Biochemist: Which surface does the antibody Fv cover on our target, the antitoxin Xre/MbcA/ParS-like toxin-binding domain-containing protein from Betaproteobacteria?

Structural biologist: A hydrophobic patch between helices, an acidic loop beside it, and the C-terminal tail. All structures and binding effects here are computed, with no experiment behind them.

Biochemist: The target sequence is: MVGSELIVQRVEGKLAKKHSIRAQAEADLLRLIEKIIQESGDAESFNASAWLKRWLAAPNPALNAATPNSYMGTKEGRSLVAGLLEKMQSGAFA

The starting binder is: VH: DVQLVESGGGLVQPGGSRKLSCAASGFTFSKKQMHWVRQAPEKGLEWVAYINKDGSEKYYADTVKGRFTISRDNPKNTLFLQMTSLRSEDTAMYYCARRNFSIRVPQHYMDVWGAGTTVTVSS VL: DIQLTQSPASLAVSLGQRVTISCRASESVSNSYGSSLQWYQQKPGQPPKLLIYAASNLKSGVPARFSGSGSGTDFSLNIHPVEEDDIAMYFCQQLRSLRATFGGGTKLEIK

Co-folded model of the target and the binder:
């Protein structure tokens, strides 16, 4: 019983840290999108948060039809996802 | 009122050099990638060069690579095309064009063009 | 580079008719977000004007009688009904990445 409680507490702590890291990464992506909108001069109303949620959930050809969401669990995956948005703005698509 | 105005064209001898300018106004020039596109008399459009926002990436058409250099002066809102080793085939109207991006689609396009400046290479 | 072939090279139609201009690419002009194929109008003595971007998106201020379609390597610009103001050259363009190419152009005249 004691060993099982320690295992549960360790798993819960790791899950909480992952959620915080994920939330910060999504906030950083949202800031990048808002910068892109500002630089494009698009004056029309645009829901960047809703767009980002759809984009993260959609199959992406640059990821061989995997979703950006599926990469958000690792540091390397989060960097790759941010890079996709930057390439979108630059037009340097592969 | 977004505007691009080219200058610096004229008559030049083969093998000569010329520097074109493109003055930008009505938008934040330093946040836009730019292109040069040319059109020979009674001919179609030919892409010439690309430059990114800070000038760190540049690409050229094979027909001009090694002879033309694109550059920009962001504080002065000016794009340049330095042309050297000019040939009769370089005779054209030269346009600068603003590259724009819409996240809604998303895709890039050339949305603003200047009126052009003519370079004539003739002996 | 991606070659773009337009057809026809020129045509003349009566006012009110439908025009279809074809643009064929030597390889796909798709990037991660779809087709990067634009259409430009150029009237005599003027610079090109953007009509359509990303195959089918109408630029703000362009009349709804212009439309675009296609994907991959085959694209069309459609004008219906044709008006006298439409006398111009029309060019397709790809911007799949940082380098661009243009089609050879199509001249539209009114009979």
């Amino acid at each position: 019983m004691v060993g099982s409680e320690l295992i549960v507490q360790r798993v819960e702590g790791k899950l909480a840290k992952k959620h915080s890291i994920r939330a910060q990464a999504e906030a950083d992506l949202l800031r990048l999108i808002e910068k892109i909108i500002q630089e494009s001069g698009d004056a029309e109303s645009f829901n960047a948060s809703a767009w980002l949620k759809r984009w993260l959930a959609a199959p992406n050809p640059a990821l061989n039809a995997a979703t950006p969401n599926s990469y958000m669990g690792t540091k390397e995956g989060r960097s790759l996802v941010a890079g996709l948005l930057e390439k979108m703005q630059s037009g340097a698509f592969a | 009122d977004v505007q691009l105005v080219e200058s610096g064209g004229g008559l030049v001898q083969p093998g000569g050099s010329r520097k074109l300018s493109c003055a930008a106004s009505g938008f934040t020039f330093s946040k836009k990638q730019m292109h040069w596109v040319r059109q020979a008399p009674e001919k179609g459009l030919e892409w010439v060069a690309y430059i990114n926002k800070d000038g760190s990436e540049k690409y050229y058409a094979d027909t001009v690579k090694g002879r033309f250099t694109i550059s920009r002066d962001n504080p002065k809102n000016t794009l340049f095309l330095q042309m050297t080793s000019l040939r009769s085939e370089d005779t054209a109207m030269y346009y600068c064009a603003r590259r724009n991006f819409s996240i809604r689609v998303p895709q890039h396009y050339m949305d603003v063009w200047g009126a052009g400046t003519t370079v004539t290479v003739s002996s | 580079d991606i070659q773009l072939t337009q057809s026809p090279a020129s045509l003349a139609v009566s006012l009110g008719q439908r025009v279809t201009i074809s643009c064929r690419a030597s390889e796909s002009v798709s990037n991660s977000y779809g087709s990067s194929l634009q259409w430009y109008q150029q009237k005599p003595g003027q610079p090109p004007k953007l009509l359509i971007y990303a195959a089918s998106n109408l630029k703000s201020g362009v009349p709804a009688r212009f439309s675009g379609s296609g994907s991959g390597t085959d694209f069309s610009l459609n004008i219906h009904p044709v008006e006298e103001d439409d006398i111009a050259m029309y060019f397709c363009q790809q911007l799949r990445s940082l380098r661009a190419t243009f089609g050879g152009g199509t001249k539209l005249e009114i009979k």

Numbering runs sequentially along each chain. H: and L: mark the binder's heavy and light chains; unprefixed residues are the target's. Each round is compared with the parent, the best design so far.

We begin with H:R99Q in CDR-H3, where the arginine only grazes S90 and G91. Will the target be bound less tightly?

Structural biologist: No, far more tightly in the prediction, so this becomes the parent. The glutamine makes no lasting contact. H:Q33 gains a hydrogen bond to the Q89 backbone, while H:H108 and L:S97 each lose one to the tail. These contacts don't explain so large a gain.

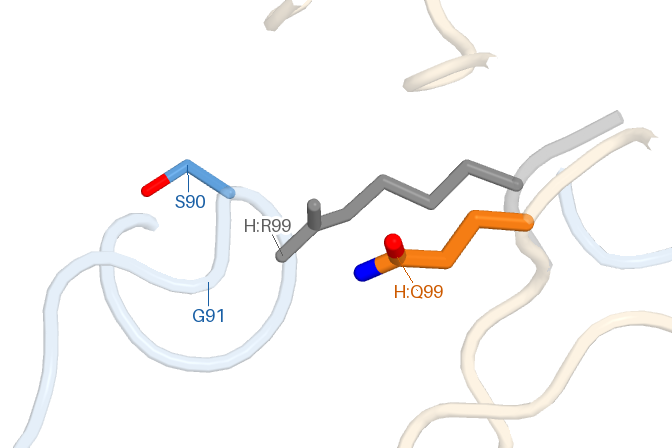
H:R99Q near S90 and G91, with the old side chain gray, the new one orange and target residues blue. Each close-up shows one of several predicted models, with close polar atoms joined by dashes; the description keeps to bonds found in a majority of the models.

Biochemist: In CDR-H1, H:K32 hydrogen-bonds to the E39 backbone; in CDR-H3, H:R104 salt-bridges E44 and rests on F46. Could H:K32L/H:R104E cost the binder some grip?

Structural biologist: Yes, the predicted grip loosens, and the parent stays. The leucine only brushes E39 and Q89, and the glutamate keeps just F46. A negative charge probably suits the acidic loop poorly, but either edit could be responsible.

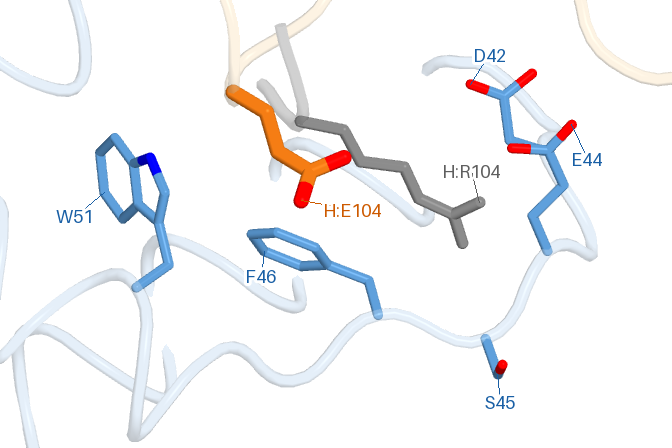
H:R104E with D42, E44, F46 and W51.

Biochemist: H:P106 in CDR-H3 lies against M88. Say what H:P106L does to the interaction.

Structural biologist: Nothing notable; the modelled interaction holds and we keep proline. Leucine reaches W51 as well as M88, apparently without net benefit.

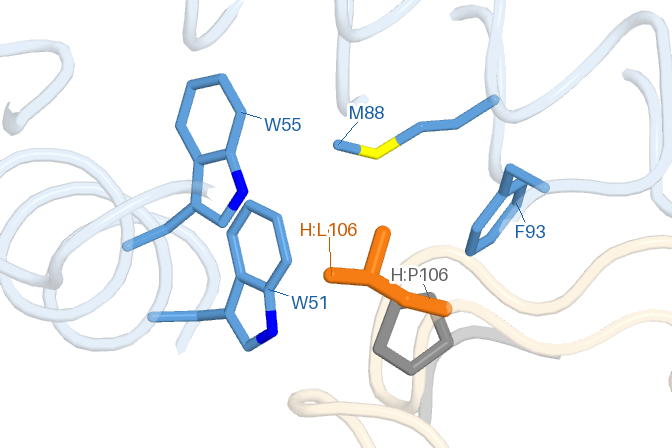
H:P106L with W51, W55, M88 and F93.

Biochemist: H:S102, in the same loop, makes only glancing contact with D42. Does H:S102F improve complementarity?

Structural biologist: Yes, predicted binding improves, and the edit carries forward. The ring lies against S40 and D42, probably covering surface that serine is too small to reach.

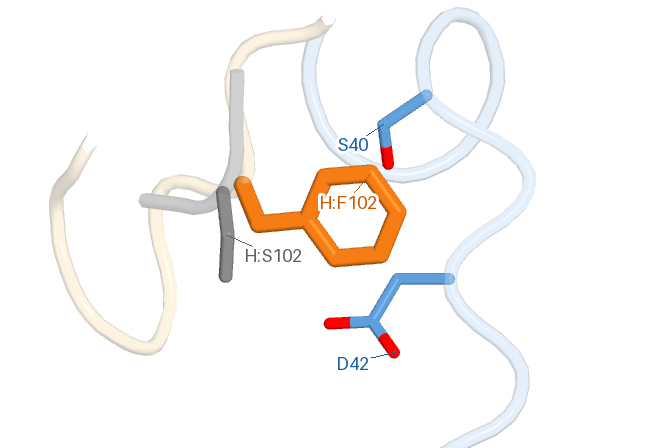
H:S102F beside S40 and D42.

Biochemist: In this parent, H:R104 salt-bridges D42 and contacts E44 and F46. Will the target be bound less tightly after H:R104Y?

Structural biologist: Yes, less tightly by prediction, so arginine stays. Tyrosine keeps only F46, and H:I103 loses its backbone hydrogen bond to W51. New contacts elsewhere apparently cannot make up for these losses.

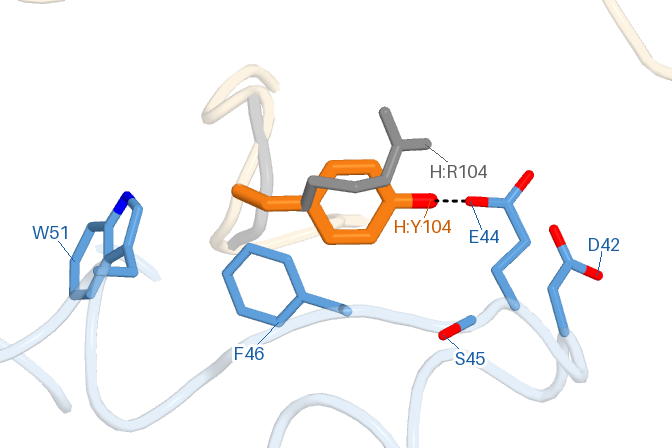
H:R104Y with D42, E44 and F46.

Biochemist: Besides that bond, H:I103 nestles among I33, I36, I37, F46 and W51, next to the salt-bridging H:R104. Could H:I103L/H:R104E cost some grip?

Structural biologist: Yes, the computed grip loosens greatly, and the pair is dropped. Leucine loses I36 and I37, and its backbone bonds to D42 instead of W51. The glutamate sits close to the like charge of D42. Poorer packing and repulsion are both plausible, and this round cannot separate them.

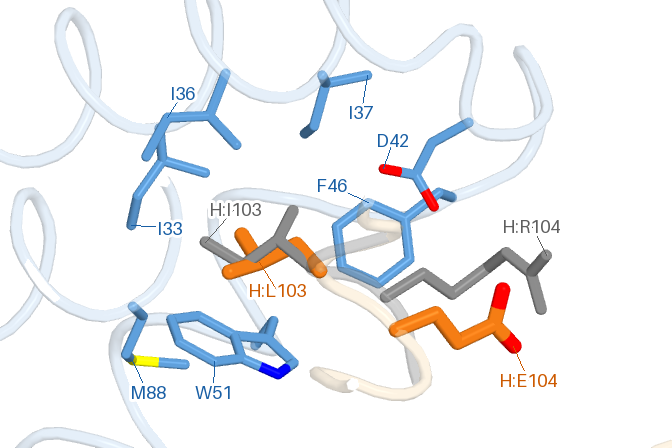
H:I103L/H:R104E with I33, I36, I37, D42, F46 and W51.

Biochemist: In CDR-L3, L:R96 hydrogen-bonds to the F93 backbone. Say what L:R96Y does.

Structural biologist: The predicted interaction holds, and the parent stands. Tyrosine finds no stable contact, and L:N31 and L:S32 lose their hold, while L:Y33 gains a hydrogen bond to N60. The arginine's bond seems dispensable.

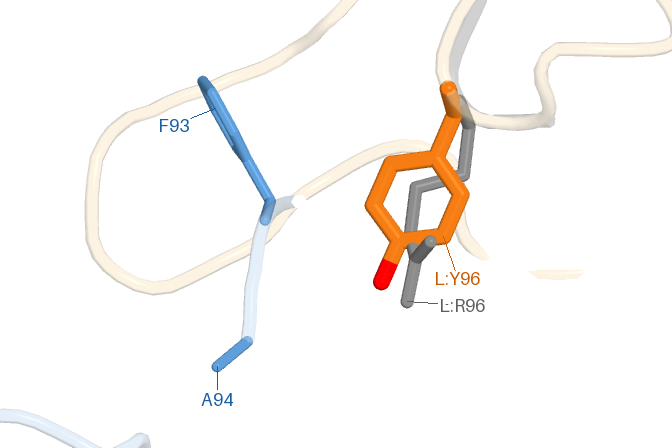
L:R96Y near F93 and A94.

Biochemist: Back to H:I103, in its hydrophobic pocket and bonded to W51. Does H:I103F improve complementarity?

Structural biologist: No, predicted binding worsens sharply, so isoleucine stays. The ring touches the same pocket residues, but the backbone bond to W51 disappears, as it does with leucine. I infer that isoleucine's compact, beta-branched shape lets side chain and backbone fit at once.

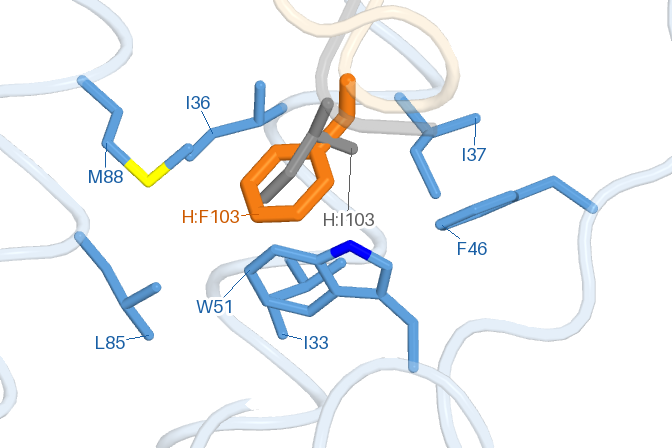
H:I103F among I33, I36, I37, F46 and W51.

Biochemist: With H:R104 paired to D42 and touching E44 and F46, will the target be bound less tightly after H:R104K?

Structural biologist: Yes, less tightly in the model; we keep the parent. Lysine retains F46 but salt-bridges E44 instead, and H:F102 shifts from S40 toward E44. Positive charge alone seems insufficient; arginine's broad, flat guanidinium may fit this loop better.

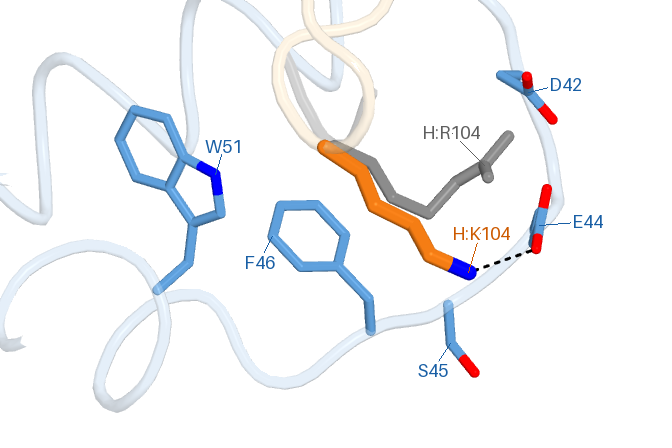
H:R104K with D42, E44 and F46.

Biochemist: Could H:R104L, replacing that same partner of D42, cost some grip?

Structural biologist: Yes, the predicted grip loosens greatly, and the edit is discarded. The binder adopts a different pose, with the leucine against I36, I37, F46 and W51 and its backbone bonded to W51. It seems to compete for the pocket of H:I103 while leaving the acidic loop without its partner.

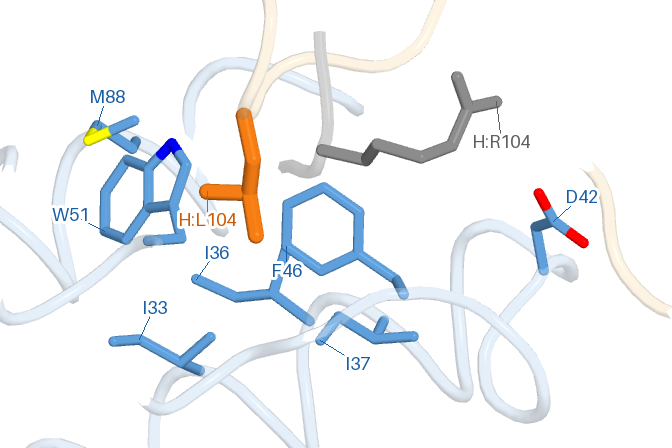
H:R104L with I36, I37, D42, F46 and W51.

Biochemist: H:Q33 in CDR-H1 hydrogen-bonds to the backbone of Q89 and S90, and H:F102 covers S40 and D42. Say what H:Q33D/H:F102Y does.

Structural biologist: It tightens the predicted interaction, giving a new parent. Aspartate hydrogen-bonds to S90 and the G91 backbone, while tyrosine keeps the ring's contacts. H:Q99 takes over from H:H108 in bonding to G91, and H:K53 and H:H108 settle against S90. That polar network may be the reason, though neither edit is tested alone.

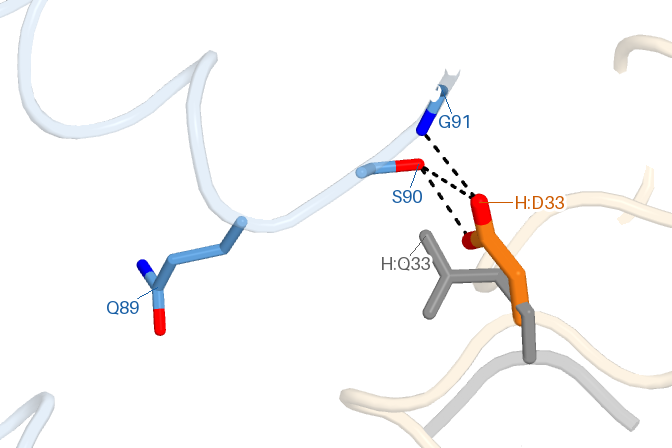
H:Q33D with Q89, S90 and G91.

Biochemist: H:K32 still bonds to the E39 backbone. Does H:K32D improve complementarity?

Structural biologist: No, predicted binding is essentially unchanged, and lysine stays. Aspartate makes no lasting contact, and H:K31 loses its salt bridge to E39, so these links probably contribute little.

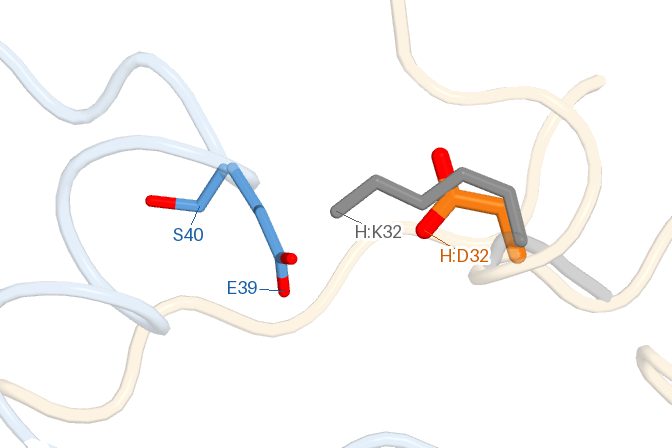
H:K32D near E39 and S40.

Biochemist: H:H108 in CDR-H3 bonds to the M88 backbone and touches Q89, S90 and F93. Will the target be bound less tightly after H:H108Y?

Structural biologist: Yes, less tightly as modelled, so histidine stays. Tyrosine bonds to the backbone of M88 and S90 and spreads along the tail, but loses Q89, while H:P106 trades W51 for F93. Despite its wider reach, the larger ring may push the loop out of place.

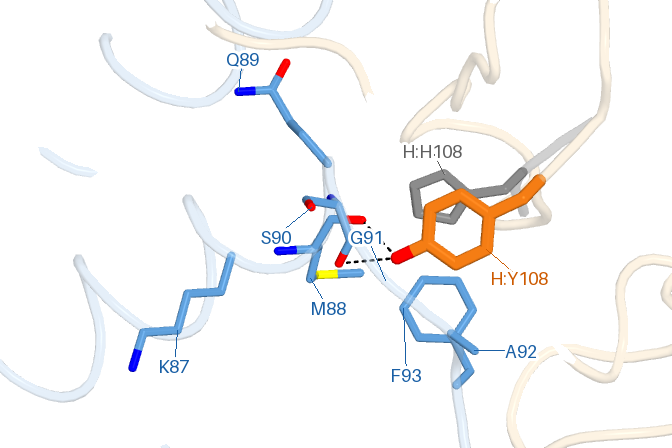
H:H108Y beside M88, Q89, S90 and F93.

Biochemist: In CDR-L1, L:N31 touches F93, while L:Y33 hydrogen-bonds to W55 and lies against W55, M88 and F93. Could L:N31Y/L:Y33M cost some grip?

Structural biologist: No, the predicted grip stays as before, and so does the parent. The new tyrosine covers F93 and A94, while methionine makes no persistent contact. A gain may offset a loss, or both positions may matter little.

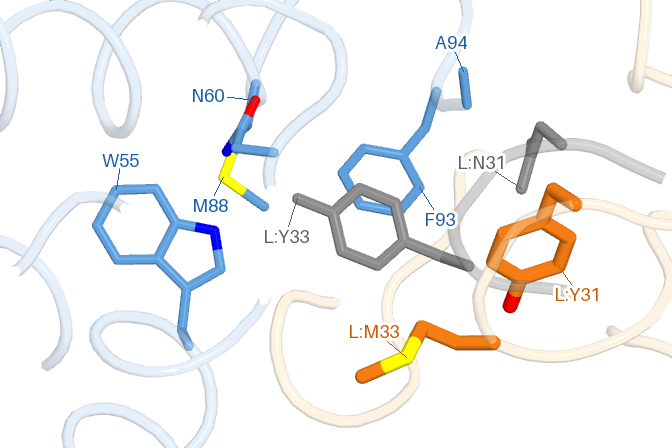
L:N31Y/L:Y33M with W55, M88, F93 and A94.

Biochemist: H:Y102 rests on S40 and D42. Say what H:Y102T does.

Structural biologist: It loosens the computed interaction, so tyrosine stays. Threonine hydrogen-bonds to D42 but loses S40. Taken with serine and phenylalanine, this suggests that a ring's coverage is worth more here than a small side chain's hydrogen bond.

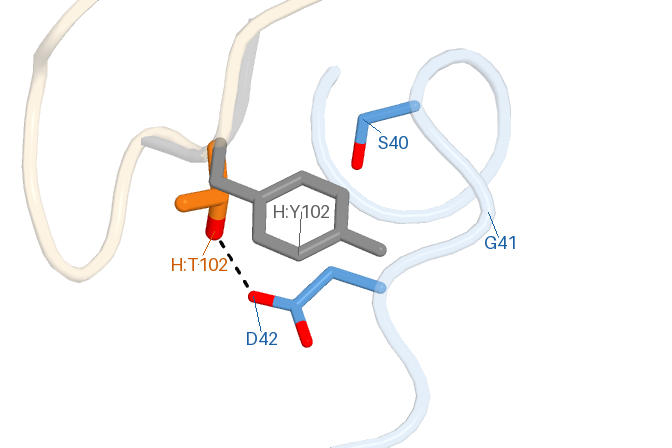
H:Y102T with S40, G41 and D42.

Biochemist: L:S32 in CDR-L1 touches P61 and shares a backbone hydrogen bond with A94. Does L:S32D improve complementarity?

Structural biologist: No, predicted binding worsens greatly, and serine stays. Aspartate keeps both contacts; elsewhere H:P106 loses W51 and H:I103 gains F46. That hardly explains the drop. Repulsion from the terminal carboxylate of A94 is one guess, if the natural chain really ends there.

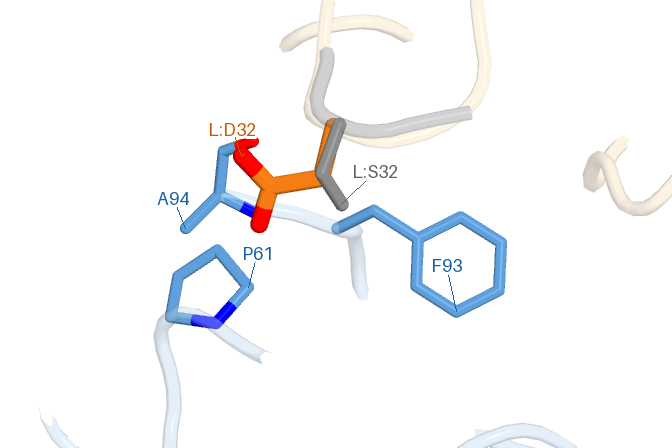
L:S32D with P61, F93 and A94.

Biochemist: L:R96 still bonds to the F93 backbone. Will the target be bound less tightly after L:R96M?

Structural biologist: No, about equally tightly in the prediction, and the parent stands. Methionine only skims A92 and F93, and L:S32 loses its bond to A94. As with tyrosine, these bonds to the tail's tip seem expendable.

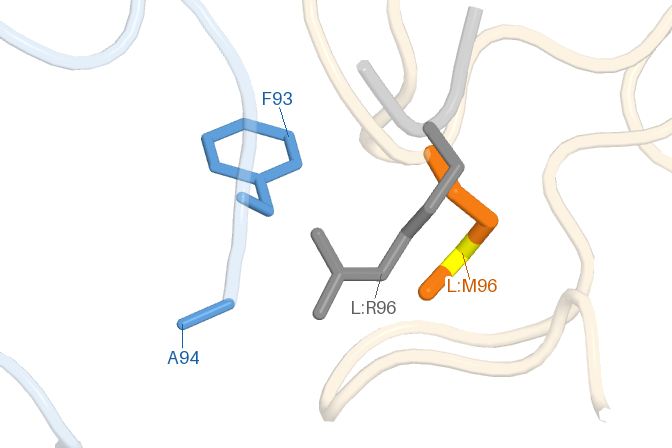
L:R96M near F93 and A94.

Biochemist: Which design comes out best overall?

Structural biologist: The one carrying H:Q33D/H:R99Q/H:S102Y. It is predicted to bind far better than the start, with a confidently modelled interface.

Its sequence is: VH: DVQLVESGGGLVQPGGSRKLSCAASGFTFSKKDMHWVRQAPEKGLEWVAYINKDGSEKYYADTVKGRFTISRDNPKNTLFLQMTSLRSEDTAMYYCARQNFYIRVPQHYMDVWGAGTTVTVSS VL: DIQLTQSPASLAVSLGQRVTISCRASESVSNSYGSSLQWYQQKPGQPPKLLIYAASNLKSGVPARFSGSGSGTDFSLNIHPVEEDDIAMYFCQQLRSLRATFGGGTKLEIK

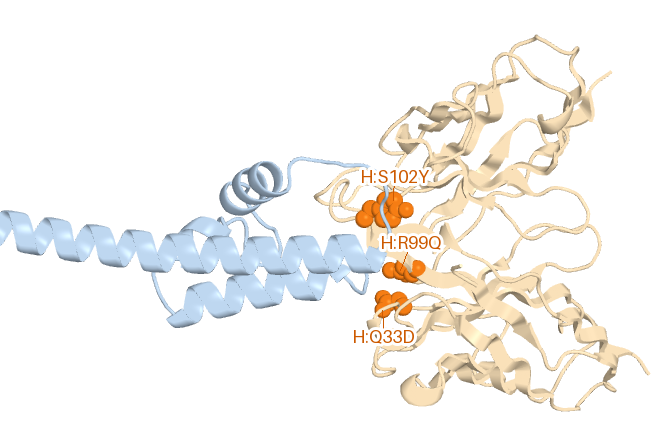
The whole final complex, target pale blue and binder pale orange, with side chains that differ from the start as orange spheres.

Biochemist: So what does this target want from a binder?

Structural biologist: The predictions favor an interface carried by CDR-H3. They prefer isoleucine at H:103 for the pocket of I33, I36, I37 and W51, arginine at H:104 against D42, E44 and F46, and an aromatic ring at H:102 over S40 and D42. H:F101 lies across I36, M88, Q89 and F93, though no edit tests it.

Along the tail, they favor glutamine over arginine at H:99, histidine over tyrosine at H:108, and aspartate at H:33, which is tested only together with tyrosine at H:102. H:32, H:106, L:96 and the L:31/L:33 pair tolerate the edits tried.

They argue against phenylalanine at H:103, small polar residues at H:102, aspartate at L:32, and every tested replacement of H:R104, even lysine. Extra contacts alone do not reliably improve predicted binding here; shape and charge appear to matter more.